# Tuning a nanobody against a Salinisphaera cytoplasmic protein

Target, a cytoplasmic protein from Salinisphaera: MSGHRPVRRAARRGPADIGLPTLHRLHAMTTHHREQILRSRVLGCFVCLIRFDVNAIDTWWDPDDHGIGQTATCPYCGLDTVIGDAMGVELTDDLLSALEDYLFWRIES

Starting nanobody, numbered sequentially along the chain: QVQLQESGGGLVQAGGSLRLSCTYSGQISSIIMLGWFRQAPGKERETVATIVTRIGKTQYADAVKGRFTISRDNAKDTVYLEMNSLKPEDTAVYYCASRDSGFSAFEFDNWGQGTQVTVSS

A model of the two together, with the target as the first chain:
Amino acid sequence: MSGHRPVRRAARRGPADIGLPTLHRLHAMTTHHREQILRSRVLGCFVCLIRFDVNAIDTWWDPDDHGIGQTATCPYCGLDTVIGDAMGVELTDDLLSALEDYLFWRIES
Amino acid sequence: QVQLQESGGGLVQAGGSLRLSCTYSGQISSIIMLGWFRQAPGKERETVATIVTRIGKTQYADAVKGRFTISRDNAKDTVYLEMNSLKPEDTAVYYCASRDSGFSAFEFDNWGQGTQVTVSS
């Protein structure tokens, strides 16, 4: 890790209530999460910082033994950065931004 | 498979500038991210800058914000790292890397051989 982790500029007061254990759990759930994605009312991409519904998903990664993709990708940026509210979270701007920051520090490993 | 080749490294005085280039070839339509990384002697490799190819969104390590710029020229299949206000701490081997679609490991799949940047005081 290269040092100080950046904080999103729009969030000028103290940290959100989103702790590292929650961010770690959510990030670990961004793969093979087809069932949670299909159950979600609201989806979000934590790189694009946008929200959409399941009908916007056009490409899935990580096919199973039957060729059915298990990991949703964002229809705008193409990354495996989609989460859904069925994963037990509210998809706020603060959450998506925190998860984006967490991803940046994880991308090198 | 994607092949990456860096160029543009060298010796430069503190406060100077360099522009690194990385040309990518092969199955380049699968590339979803490009990045620059660096490794100084005795240290872990670290992320310098990344760009999401489809939307052009960039991210930078805190130590280089405001001084370095990652950019892409699609016509030339080349990603650049413009480095300004260089400091001796920026001395490292710089690597270009790409991440391909279809695999959810959050790892860069293809790596260049690296180019040396040395910043003298």

The structures and binding outcomes described here were all computed, and none was measured.

## CDR2 and its neighbors in CDR3

The predicted outcome for the binder mutations Lys57His and Phe103Met, with the starting design as the template, was a large loss. Lys57 had formed a salt bridge with target Glu100 and a hydrogen bond to the backbone of target Val47, whereas Phe103 only grazed target Trp61 and Asp62. The variant could not be placed reliably on the target. Losing the lysine seemed the likelier cause, although the pair did not isolate it.

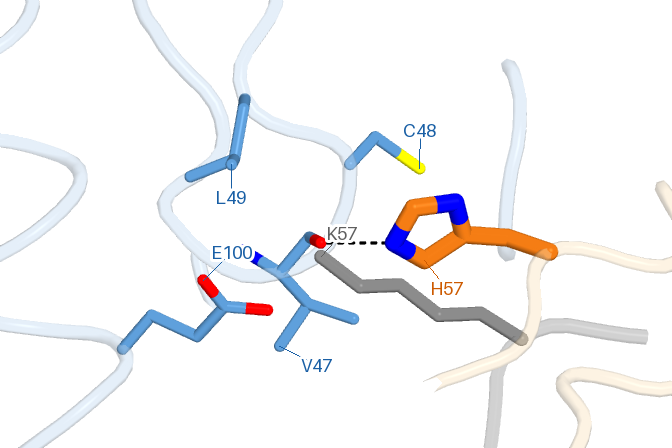
Lys57His near target Val47 and Glu100, with the old side chain gray, the new one orange and target residues blue. Only one of the repeated predictions is pictured each time, with dashes for its possible hydrogen bonds; the text counts only contacts that most of the models share.

Engineered into the template, Arg54Ser roughly preserved predicted binding. Arginine had rested against target Cys77, and serine kept that contact while adding a hydrogen bond to its backbone. Length and positive charge therefore seemed dispensable here, but without a gain the mutation was not kept.

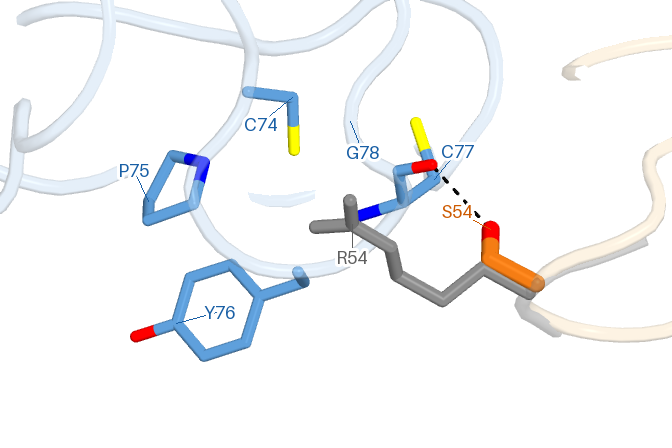
Arg54Ser beside target residues Cys74 to Gly78.

Judged against the template, Lys57Asn conferred greatly diminished predicted binding. No dependable complex emerged, and this time the lysine alone had changed. Asparagine is short and neutral, so it probably could neither reach the backbone of target Val47 nor complement the charge of target Glu100.

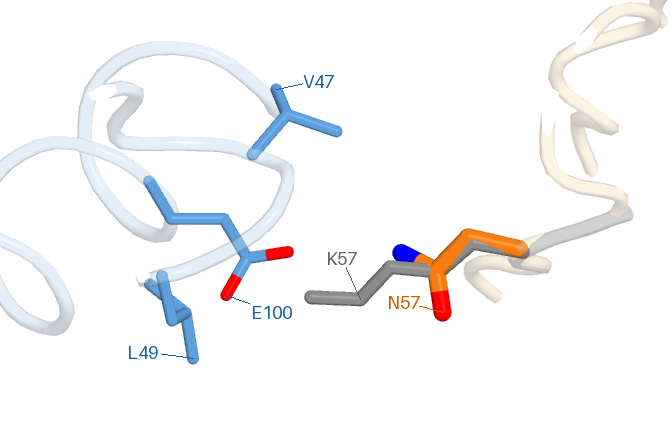
Lys57Asn laid onto the template's pose, near target Val47, Leu49 and Glu100.

For Lys57Tyr with Ser104Leu, the computed outcome against the template was a large loss. The model found no convincing binding arrangement. Tyrosine removed the charge facing target Glu100, and leucine removed the hydroxyl that had bonded to target Asp80. Losing the lysine may have been enough, leaving the leucine's share unknown.

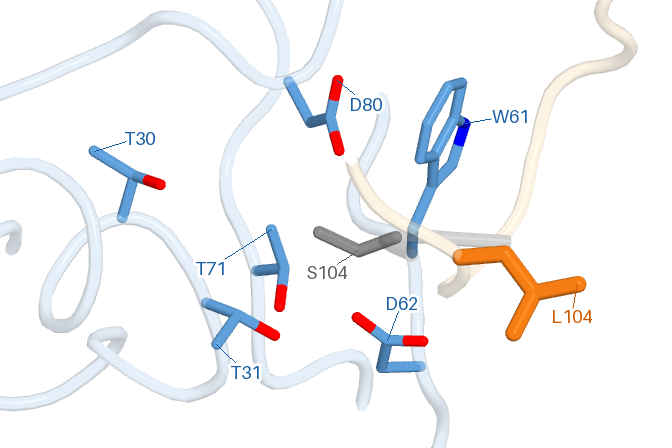
Ser104Leu laid onto the template's pose, near target Trp61, Asp62 and Asp80.

Introduced into the template, Arg54Tyr sharply loosened modelled binding. Arginine had lain against target Cys77, but the variant's placement was too uncertain to assign contacts. Since serine had been tolerated, the trouble was plausibly a rigid ring in a space that suited small or flexible side chains.

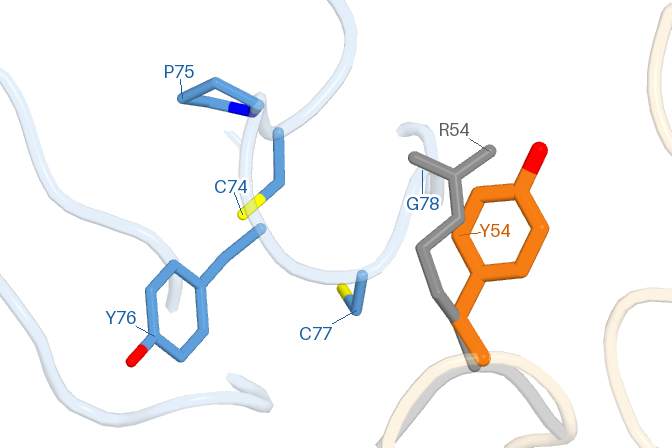
Arg54Tyr beside target Pro75, Tyr76 and Cys77.

## CDR1 and CDR3 around target Trp61, Asp80 and Ile107

Compared with the template, still the starting design, Ser104Ala with Phe108Leu conferred diminished predicted binding. Alanine lost serine's hydrogen bond to target Asp80 and only brushed the surface, while leucine retained phenylalanine's contact with target Ile107. Elsewhere, binder Phe37 gained contact with that isoleucine, but binder Thr47 lost a hydrogen bond to target Glu108. The missing polar contacts may have explained the decline, though neither mutation was tested alone.

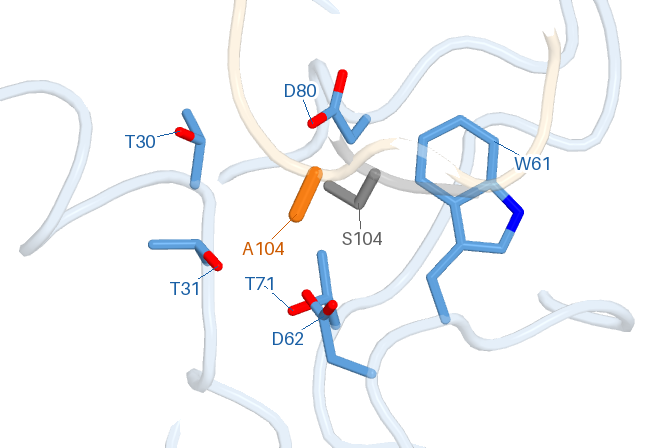
Ser104Ala among target Thr31, Trp61, Asp62 and Asp80.

The predicted outcome for Ile32Leu with Phe106Ile, relative to the template, was a wash. Leu32 kept isoleucine's contacts with target Trp61 and Leu79 and added target Gly78. Ile106 still met target Leu103 but lacked the ring's reach to target His27 and Asp80. Gains and losses may have cancelled, and the template stayed unchanged.

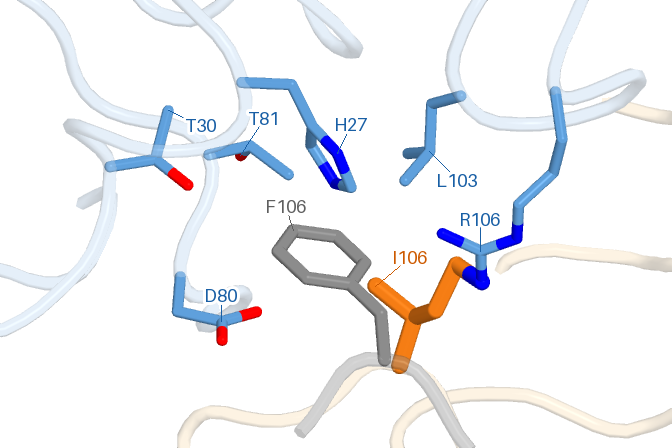
Phe106Ile near target His27, Asp80 and Leu103.

Engineered together into the template, Ile32Met and Phe108Tyr tightened predicted binding. The flexible methionine lay against target Gly78 as well as Trp61 and Leu79, while tyrosine only skimmed target Arg106 and Ile107, where phenylalanine had pressed on the latter.

The nanobody also shifted. Its framework residues Phe37 and Trp111 met target Ile107, and its Thr47 traded hydrogen bonds with target Glu108 for one to the backbone of target Phe104. This reseating may have supplied the benefit, which could not be assigned to either mutation. The variant became the template.

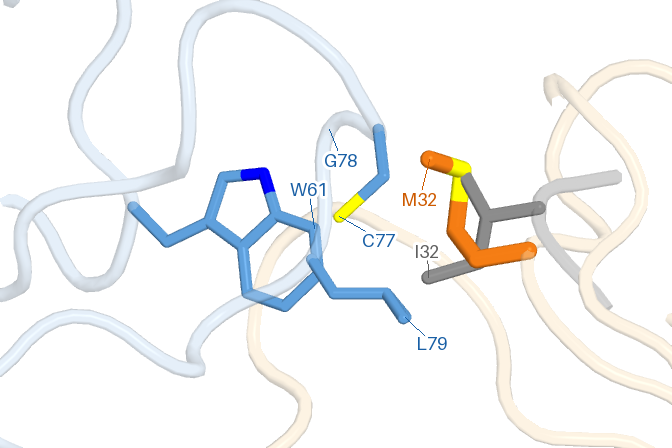
Ile32Met beside target Trp61, Gly78 and Leu79.

## CDR3 beside target His27 and Asp62

Judged against the new template, Phe106Leu with Glu107Val conferred improved predicted binding. In the shifted pose, Phe106 had touched target His27, Thr30 and Thr31. Leucine gave up Thr31 but reached the hydrophobic target residues Phe46 and Leu103. Valine kept glutamate's contact with target Ser109 and dropped the one with target Glu108. Better nonpolar fit or relief of repulsion between the glutamates could have helped, and both mutations were carried forward.

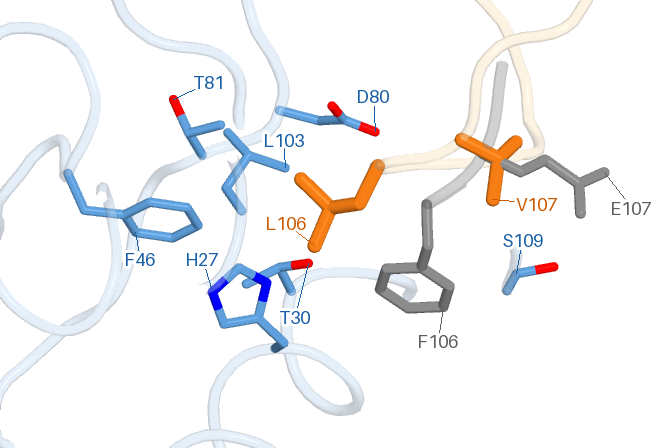
Phe106Leu and Glu107Val with target His27, Phe46, Leu103 and Ser109.

The computed outcome for Leu106Gln, with that updated template as the comparison, was a gain. Glutamine left target Phe46 and Leu103, hydrogen-bonded to target Thr30 and the backbone of target His27, and touched target Thr31. Nearby, binder Gly102 and Ser104 gained backbone hydrogen bonds to target Asp62, and Ser104 bonded to target Asp80. The amide apparently satisfied polar groups that hydrocarbon side chains could only touch, perhaps settling the whole loop. Gln106 joined the template.

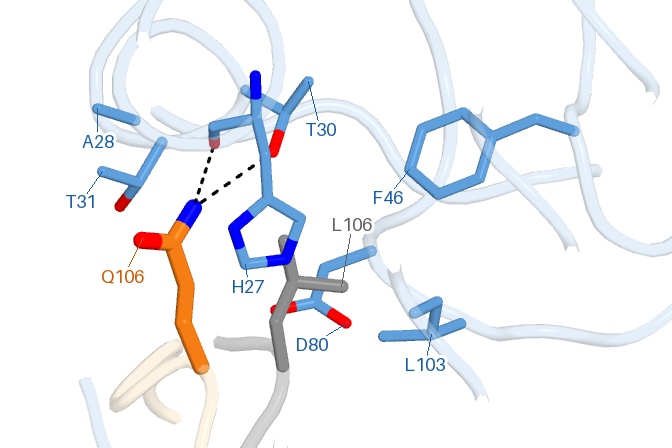
Leu106Gln near target His27, Thr30 and Thr31.

Built into this template, Gly102Pro and Ser104Gly left predicted binding about the same. Their hydrogen bonds to target Asp62 and Asp80 disappeared, and binder Gln106 let go of target His27. However, proline settled against target Trp61, and binder Phe103 reached target Leu79 and Asp80. New packing seemingly offset the lost bonds, and the pair was not adopted.

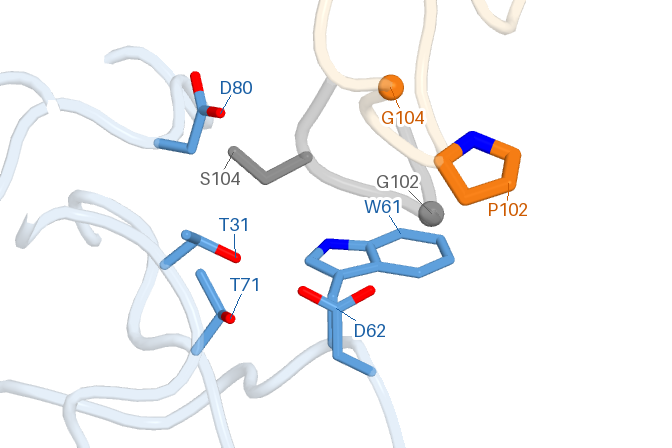
Ser104Gly and Gly102Pro near target Trp61, Asp62 and Asp80.

## The loops around target Leu79 and Asp80

Set against the template, Val52Ile with Ser101Tyr conferred much weaker modelled binding. Ile52 added target Val47 and Phe104 to valine's contact with target Leu79. Tyr101 kept serine's contact with target Trp61 and also reached Leu79. Yet the pose moved, separating binder Gln59 from target Glu100 and breaking the bond from binder Gly102 to target Asp62. The added bulk may have gained local contacts at the expense of overall fit.

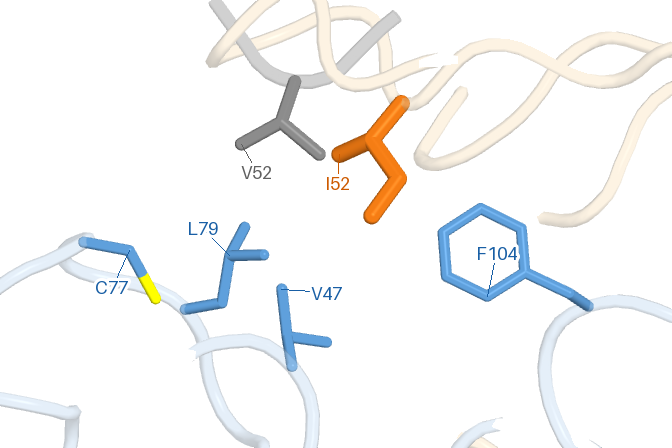
Val52Ile among target Val47, Leu79 and Phe104.

For Ser104Met with Tyr108Phe, the predicted result relative to the template was a large loss. Methionine found no lasting contact where serine had bonded to target Asp62 and Asp80. Phenylalanine regained firm contact with target Ile107, but the binder shifted and its Ala61 left target Phe104 and Trp105. Because a variant with glycine at 104 had been tolerated, methionine's bulk or the reversion at 108 seemed likelier causes than the lost bonds alone.

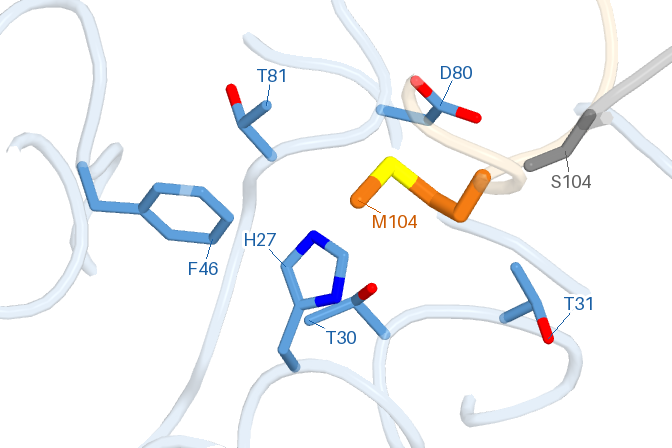
Ser104Met near target Thr30, Thr31 and Asp80, with the old binder laid onto the new pose.

Placed in the template, Met32Leu essentially preserved computed binding. Leucine covered the same target residues, Trp61, Gly78 and Leu79, although CDR3 lost its backbone hydrogen bonds to target Asp62. Either hydrophobic side chain appeared adequate, and methionine stayed.

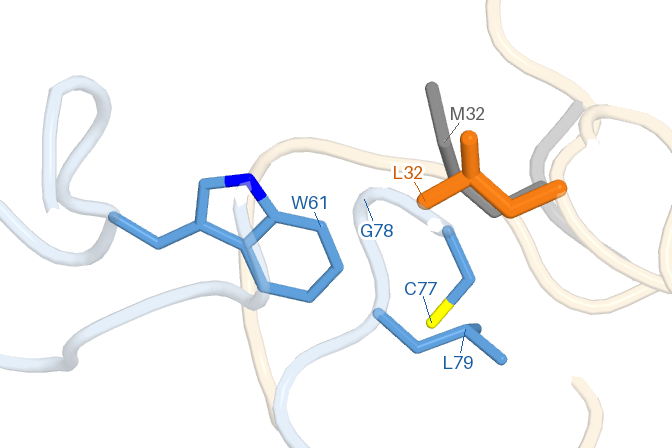
Met32Leu beside target Trp61, Gly78 and Leu79.

Judged against the template, Thr50Leu with Val52Arg conferred severely diminished predicted binding. Thr50 had leaned on target Phe104 and Val52 on target Leu79, but the variant yielded no trustworthy pose. Both replacements were larger, and arginine brought charge to a nonpolar patch, so crowding or charge burial may have been responsible.

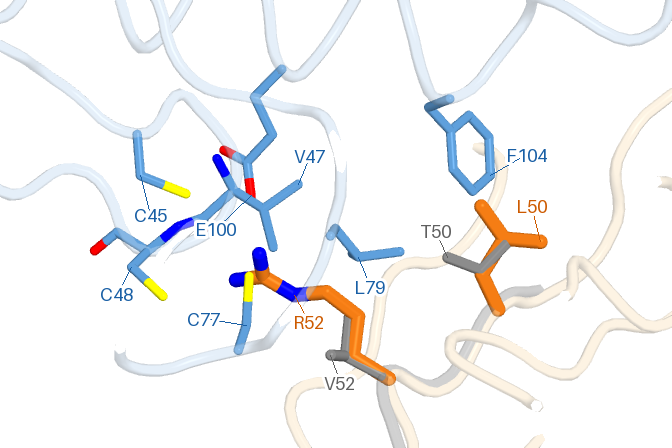
Val52Arg and Thr50Leu laid onto the template's pose, near target Val47, Leu79 and Phe104.

The modelled outcome for Val52Leu with Phe103Asp, compared with the template, was a large loss. Leu52 touched target Val47 instead of Leu79. Phe103 had rested on target Pro63, whereas aspartate put a negative charge close to target Asp62. Binder Ile55 also lost contact with target Cys77. Repulsion and disturbed packing were both plausible causes, and the pair was set aside.

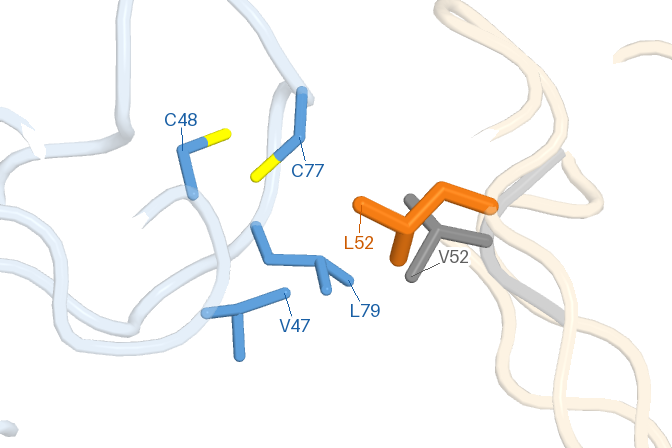
Val52Leu near target Val47, Cys77 and Leu79.

## The whole interface

The best design carried Ile32Met, Phe106Gln, Glu107Val and Phe108Tyr. It was predicted to bind far better than the start, with a confidently modelled interface.

Final nanobody: QVQLQESGGGLVQAGGSLRLSCTYSGQISSIMMLGWFRQAPGKERETVATIVTRIGKTQYADAVKGRFTISRDNAKDTVYLEMNSLKPEDTAVYYCASRDSGFSAQVYDNWGQGTQVTVSS

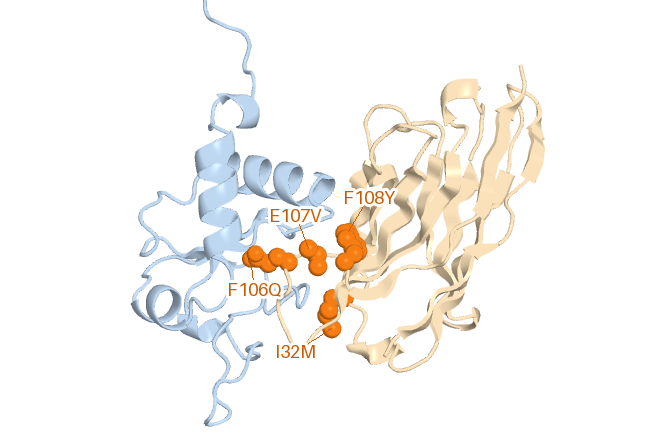
The final complex, with the target pale blue, the binder pale orange and side chains that differ from the start as orange spheres.

The predictions favored a binder that met the target's acidic residues with positive charges: Lys57 at target Glu100, and Arg99, never varied, at target Asp80. Around target Trp61 and Leu79, they favored methionine or leucine at binder position 32 and a compact valine at 52. In CDR3, they favored glutamine at 106 to bond with target His27 and Thr30, and a small residue at 104, where serine could bond with target Asp62 and Asp80. Binder Val107 and Tyr108 were supported only as members of pairs. The binder's framework completed the interface, with Thr47 and Ala61 on target Phe104 and Trp105, and Phe37, Arg45 and Trp111 on target Ile107.

On the binder, the predictions most clearly disfavored replacing Lys57 or putting tyrosine at 54. Paired mutations also argued, less directly, against extra bulk at 50, 52, 101 or 104, and against acidic side chains beside target Asp62 or Glu108.